Nanobody design against a TNase-like domain-containing protein

The target is a TNase-like domain-containing protein from Alphaproteobacteria.

Target sequence, possibly a single domain: MIPPPDPPAIIGQASVIDGDTLEIHGQRIRLWGIDAPESGQTCERGGQTYRCGQQAALRLARDIDGQVVTCAPHGRRDRYRRIVAKCSINMVSDSEWERVDVPVDLAAGLVVVGWAVDFPRYSGGEYADEEAMARESRNGMHAGTFIAPWEWRGRPR

Starting nanobody, numbered sequentially along the chain: QVQLQESGGGLVAAGGSLRLSCAASGNISSLVVMGWYRQAPGKERELVASINYRGITNYADSVKGRFTISRDNAKNTVYLAMASLKPEDTAVYYCAAANAADVPLGVLTEDDAGYWGQGTQVTVSS

Folding the sequences together gives this model.
Amino acid sequence: MIPPPDPPAIIGQASVIDGDTLEIHGQRIRLWGIDAPESGQTCERGGQTYRCGQQAALRLARDIDGQVVTCAPHGRRDRYRRIVAKCSINMVSDSEWERVDVPVDLAAGLVVVGWAVDFPRYSGGEYADEEAMARESRNGMHAGTFIAPWEWRGRPR
Amino acid sequence: QVQLQESGGGLVAAGGSLRLSCAASGNISSLVVMGWYRQAPGKERELVASINYRGITNYADSVKGRFTISRDNAKNTVYLAMASLKPEDTAVYYCAAANAADVPLGVLTEDDAGYWGQGTQVTVSS
């Protein structure tokens, strides 16, 4: 018995909206399973406040580096009707003899470098190992202190 | 810092088997990927196999089906089991590794490996 086909992937050049949101062909896509600091969010490092939301977005853009992004929808659209997806790029190693395509999960990459956190409510702990590695290595936000993005969103102003 | 120590190289007859080991020591909690490269005389260094922290493996086409990479997380050691060896597999084999600061996505590429072993010679006789 052949299962029904998965929903089609969204493939194309991506614009980075913030640390966990992309836009491809006019469609907003939320990276599944992680939470990145909000664009206005600040963090602390060495007694200094810095804009960690901006750093997360810059890191995502650097990781994509203009490459074609493939987003596989995962679960339902969120309450803002954004597509929630696992997104990847193919790292291509060109040698005279052999070409190697390696799909790389953008969400895992952001968590391991410390610019997003696992969002266990939605992920069931999918990126907990990457977060532990980032914490042990003091990567990104883990080099100082920060409030989880979901807690920061709930703060009174 | 990280140190990588290879072992297991040597001389083997064609059709034979060898198992290479690479033990990592030092600040090893940050290693997101480890792997093996090889360089034959007069040739460019090439990726043979890699394995990341999630256990995802990648192999050069020339070794698929003959070589197997594996990782012992408790010992922070990677292994390369090489079977059905051919004279074309003769090379110096280098262990390589990277942490998140060295590679943006935890993928091992020739340009992005941050740590290298000294290499171990594998010679396959006809």

All structures and effects described here are computed predictions, and none has been checked by experiment.

Step 1 makes the swaps L31I, V103S and L105F in the starting nanobody. The variant's affinity probably rises above that of the start, which has no reliable binding mode. F105, in the binder's CDR3, now nestles among target residues D63, I89, M91, V104, D105, L106 and G109. Binder I31 only grazes target M133, and binder S103 makes no consistent contact. An aromatic ring filling a largely hydrophobic patch is a plausible explanation, although the swaps are not tested separately. This design becomes the template, the best so far and the basis for further swaps.

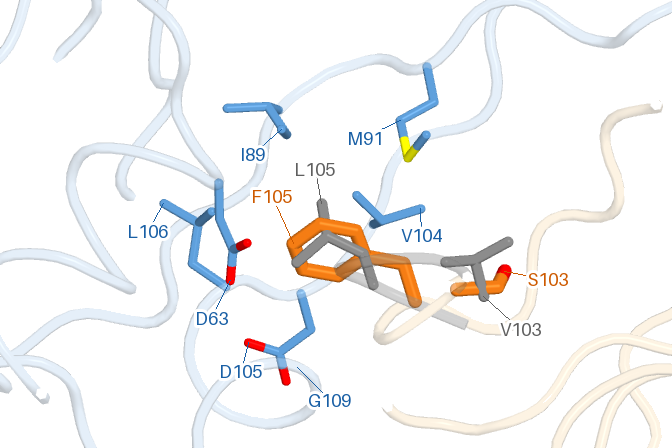
L105F and V103S, with old side chains gray, new ones orange and target residues, including I89, M91 and V104, blue. Dashes in these pictures mark polar contacts in a single prediction; the discussion ignores those that don't recur across predictions.

Step 2 tries R54E, T109S and E110L. Together they appear strongly detrimental to predicted binding, and the variant cannot be placed reliably. In the template, R54 of CDR2 forms salt bridges with target E126 and E130 and hydrogen-bonds to the E126 backbone, so a glutamate would plausibly be repelled. Binder T109 and E110 both contact target D94, and any relief from removing the like charge of E110 is not enough.

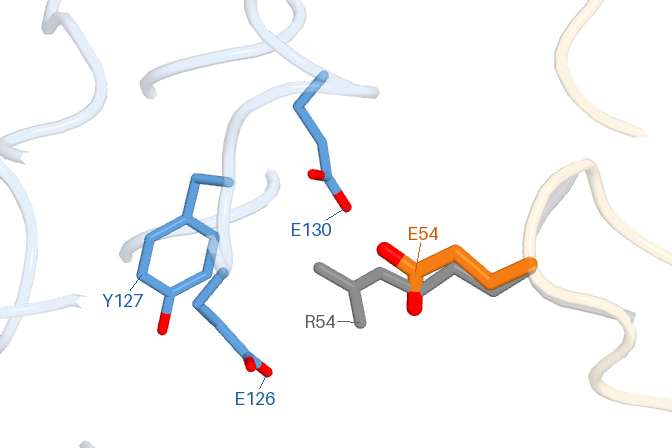
R54E laid onto the template's pose, with target E126, Y127 and E130.

Step 3 combines S29Y, R54N and T109I, predicted to be a large loss for binding. No dependable complex emerges. Asparagine cannot keep the salt bridges of binder R54, while the other swaps add bulk where binder S29 rests against target E136 and binder T109 against target D94.

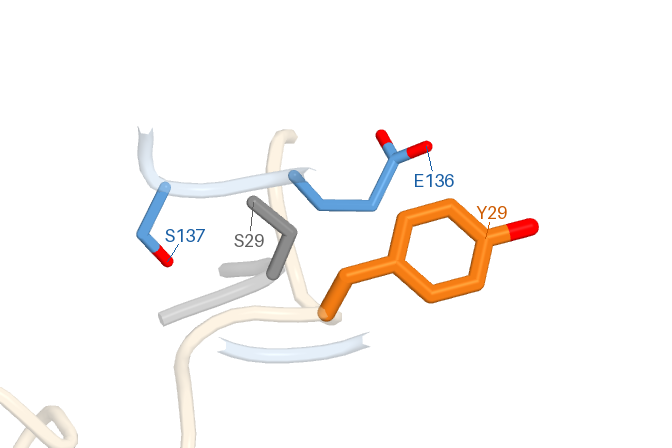
S29Y with target E136 and S137.

Step 4 introduces P104L, T109S and E110L. The variant's affinity probably sinks far below the template's, and its position on the target is uncertain. Binder P104 lies against target G109 and V113. Its rigid ring may also shape CDR3 for the neighbouring F105, but the other two swaps appeared in step 2 as well and could be responsible.

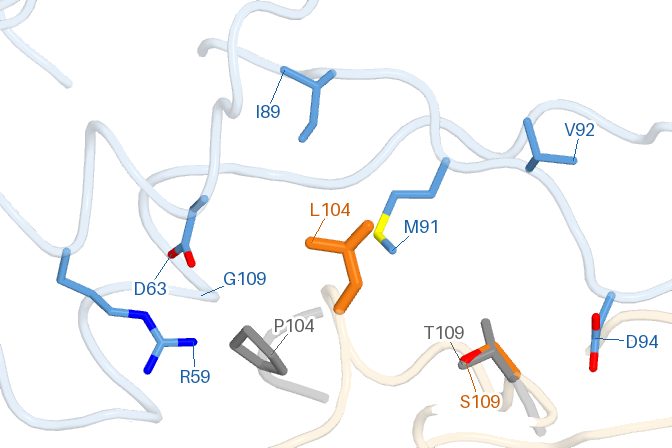
P104L and T109S laid onto the template's pose, with target residues including M91, D94 and G109.

Step 5 tests I31Q, N58T and P104Y, which appear very detrimental to modelled binding. The variant has no clear binding mode. The shorter threonine may miss the hydrogen bond from binder N58 to target S93, and tyrosine may be too large for the proline's place beside target G109 and V113.

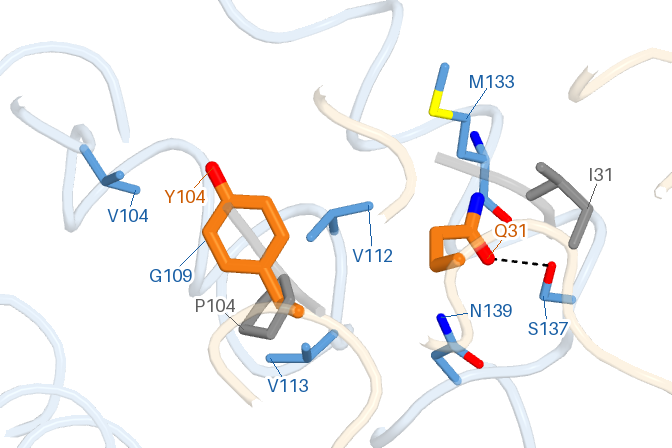
P104Y and I31Q with target residues including G109, V113 and M133.

Step 6 makes V32A, R54K and F105V, a predicted loss for binding. The complex is again poorly defined. Two swaps shrink hydrophobic side chains: binder V32 against target M133, and binder F105 in the patch around target I89 and M91. Lysine keeps the charge at binder position 54, though it may bridge two glutamates less well than arginine.

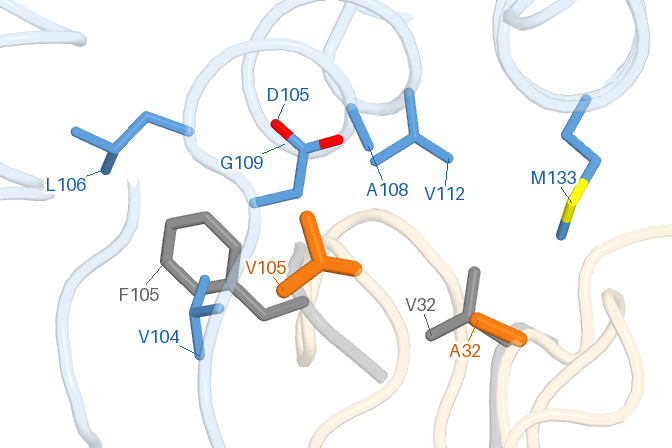
F105V and V32A with target residues including V104, L106 and M133.

Step 7 brings in I31V, Y53H and A101Y. Affinity probably rises above the template's. Binder A101 only brushed target R59 and V113, whereas Y101 lies against target V113 and N139 and makes a backbone hydrogen bond to R59. Binder H53 preserves the hydrogen bond to target E130 and the packing against E130 and M133, and binder V31 remains peripheral. The new contacts suggest position 101 as the source of the gain without isolating it. All three swaps enter the template.

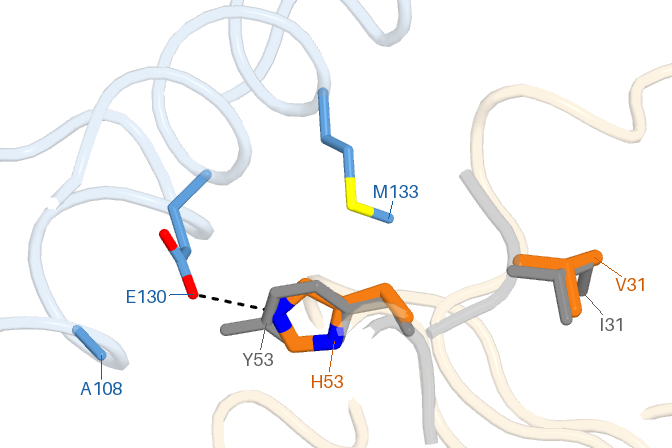
Y53H and I31V with target A108, E130 and M133.

Step 8 tries S29T, S30G and F105L, which appear detrimental to predicted binding. Leucine still reaches target I89, M91 and V104 but gives up D63, D105, L106 and G109, suggesting that it underfills the patch. Binder G30 gains a backbone hydrogen bond to target S137, while binder T29 makes only light contacts. Elsewhere, binder Y37 and L47 lose their contacts with target D94, and binder Y101 its packing against target V113.

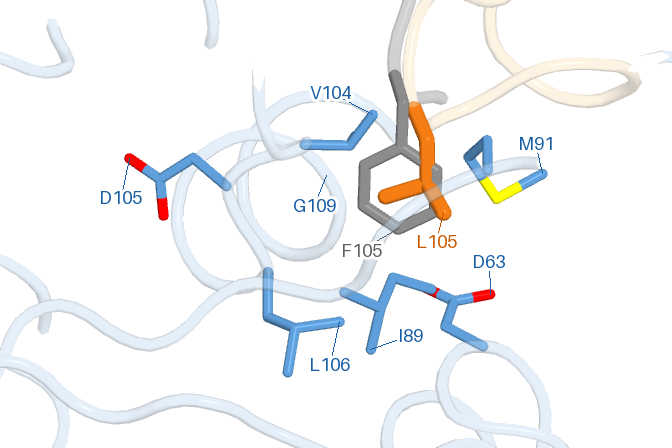
F105L with target residues including I89, M91 and V104.

Step 9 combines S30Q, R54Y and F105L, computed to be a large loss for binding. No trustworthy placement is found. The variant removes both the positive charge facing target E126 and E130 and the ring in the hydrophobic patch, and either could matter.

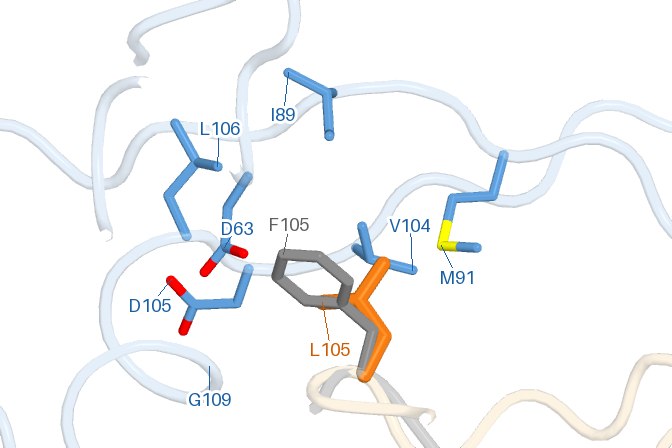
F105L laid onto the template's pose, with target residues including D63, M91 and L106.

Step 10 makes H53Y, T109R and E110K. Affinity probably stays level with the template's. Tyrosine and histidine at binder position 53 make the same contacts. Binder K110 keeps the backbone hydrogen bond to target D94 without the like charge, and binder R109 merely skims target M91, V92 and D94. Binder D61 gains a backbone hydrogen bond to target E98, while binder F105 loses target I89. Positive charge near this acidic stretch seems to bring no net benefit, and the swaps are not kept.

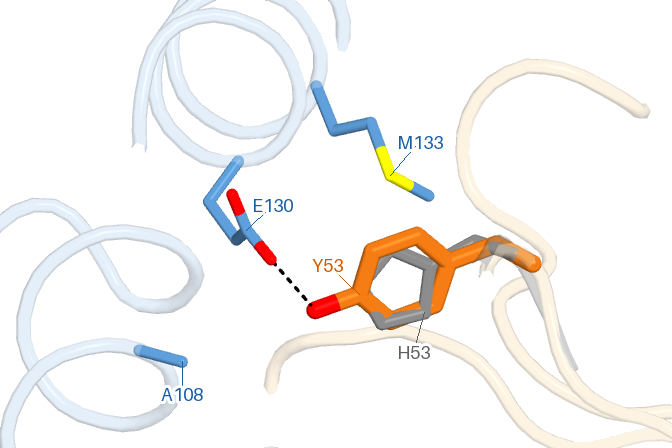
H53Y with target A108, E130 and M133.

Step 11 tests S30F, F105L and T109E, which appear highly detrimental to modelled binding. The variant's placement is unresolved. Besides losing the ring at binder position 105, it would put another acid near target D94 and a bulky group near target S137.

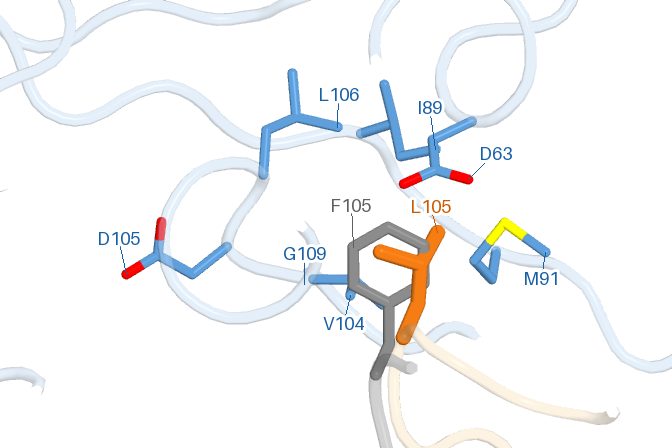
F105L with target residues including M91, V104 and G109.

Step 12 alters CDR1 with S29D, S30A and V31Y, a predicted loss for binding. Binder S29 rested against target E136, whereas D29 only grazes target S137, perhaps because the two acids repel. Binder A30 gains packing against target M133, but binder Y31 touches that methionine as lightly as valine did.

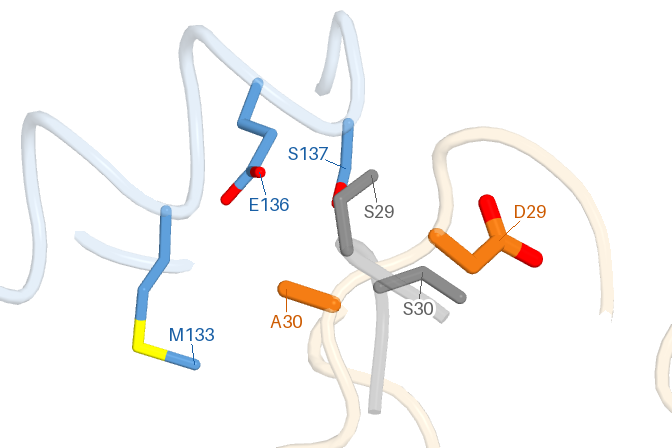
S29D and S30A with target M133, E136 and S137, the template laid onto the new pose.

Step 13 introduces H53Y, Y101A and F105L. Affinity probably falls far below the template's. Binder position 53 keeps its contacts, but A101 loses the hydrogen bond to target R59 and the packing against V113 and N139. Binder L105 holds only target M91 and V104. Binder P104 also trades target G109 for R59, and binder E110 loses its hydrogen bond to target D94, suggesting a wider loosening of CDR3.

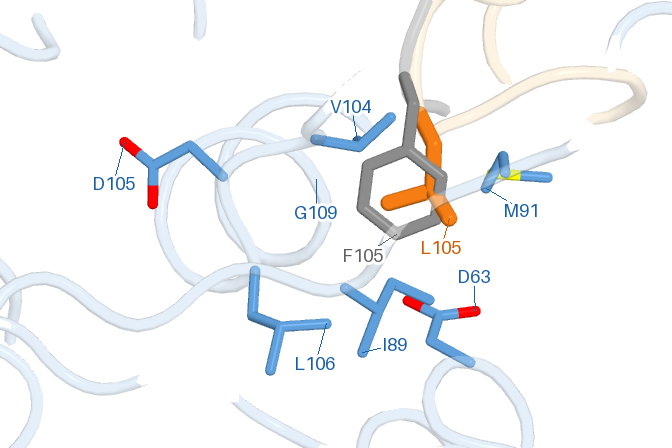
F105L with target residues including D63, M91 and V104.

Step 14 makes S30G, H53Y and Y101P, which appear beneficial to predicted binding. Binder G30 forms a backbone hydrogen bond to target S137, which serine only brushed, and binder S29 now bonds to S137 too. Binder P101 retains the backbone bond to target R59 and the contact with N139, and binder Y53 matches the histidine's contacts. The gain comes despite lost packing against target V113, a lost hydrogen bond to target D94 and the loss of binder R54's salt bridge to target E126. Glycine may let CDR1 settle while proline stiffens CDR3, although S30G was not enough alongside the other swaps of step 8. This variant becomes the template.

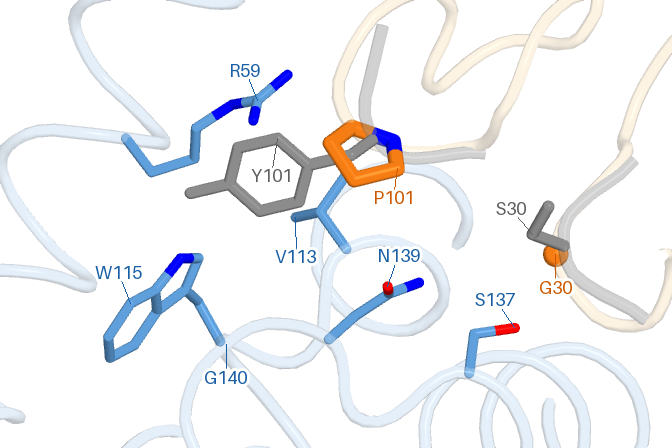
Y101P and S30G with target residues including R59, S137 and N139.

Step 15 tries R54F, P101L and F105Q, expected to be a large loss for binding. The nanobody sits differently on the target. Binder F54 lies against target V104, A108 and G109, and the salt bridge to target E130 is gone. Binder Q105 only skims target R59, D63 and M91, consistent with a polar amide suiting the hydrophobic patch poorly. Binder L101 keeps the backbone bond to target R59.

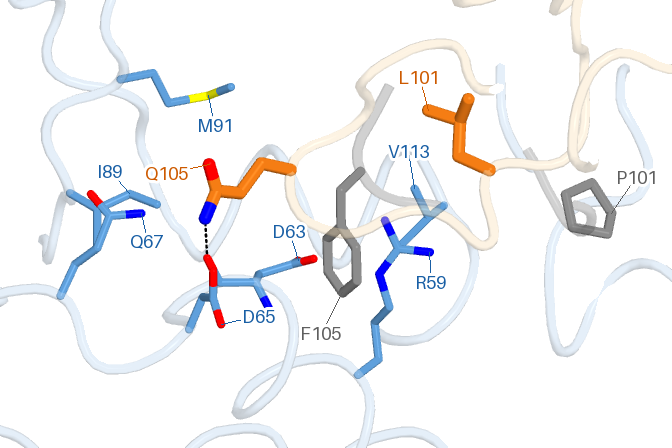
F105Q and P101L with target residues including R59, D63 and M91, the template laid onto the new pose.

Step 16 combines V31I, Y53K and L108F. Affinity probably drops far below the template's, with no reliable complex. Binder V31 has little contact to lose and L108 no consistent one, so suspicion falls on Y53K. Lysine could pair with target E130 but lacks a flat ring to lay against E130 and M133.

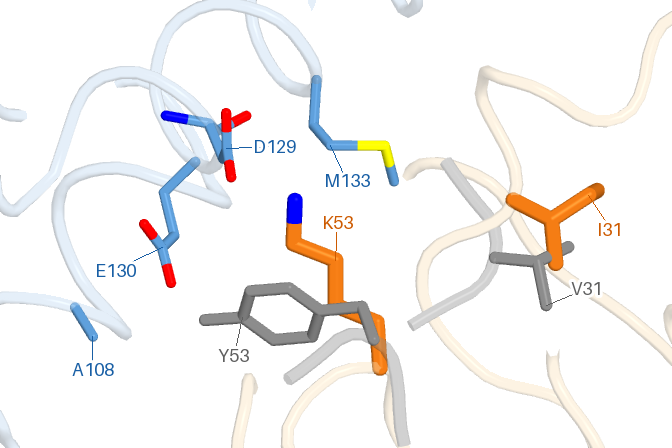
Y53K and V31I with target A108, D129, E130 and M133.

Step 17 tests Y53K, P101S and P104S, a large predicted loss for binding. The binding mode is again undefined. Along with the ring at binder position 53, the variant gives up the prolines that contact target N139 and G109, which may leave CDR3 too flexible.

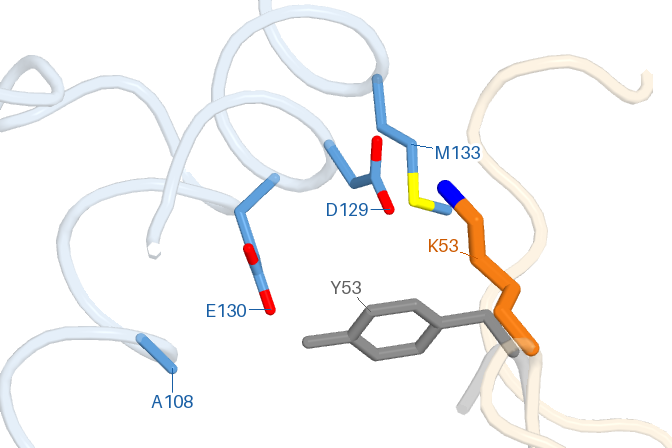
Y53K laid onto the template's pose, with target A108, D129, E130 and M133.

The best design overall comes from step 14 and differs from the start by S30G, L31V, A101P, V103S and L105F. It is predicted to bind far better than the start, with moderate confidence in the modelled interface.

Final sequence: QVQLQESGGGLVAAGGSLRLSCAASGNISGVVVMGWYRQAPGKERELVASINYRGITNYADSVKGRFTISRDNAKNTVYLAMASLKPEDTAVYYCAAANAPDSPFGVLTEDDAGYWGQGTQVTVSS

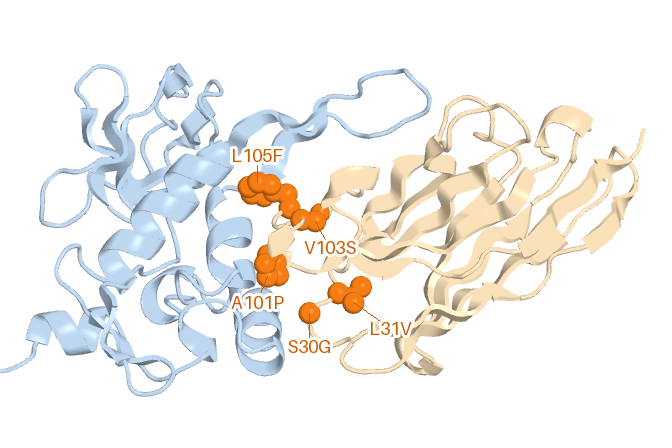
The whole final complex, with the target pale blue, the binder pale orange and side chains that differ from the start as orange spheres.

The predictions favor phenylalanine at binder position 105, covering the patch around target I89, M91, V104 and L106. In CDR2 they favor a hydrogen-bonding ring at 53, tyrosine or histidine, against target E130 and M133, with binder R54 paired to target E130 and binder N58 bonded to target S93. In CDR1, small S29 and G30 suit the surface at target E136 and S137, and hydrophobic V32 meets target M133. In CDR3, proline or tyrosine at 101 reaches target R59 and N139, and binder P104 fits against target G109.

The predictions disfavor designs that put leucine, valine or glutamine at binder position 105, lysine at 53 or a larger or acidic residue at 29, and those that replace R54 or P104. Because the swaps always come in groups, each of these preferences is an inference.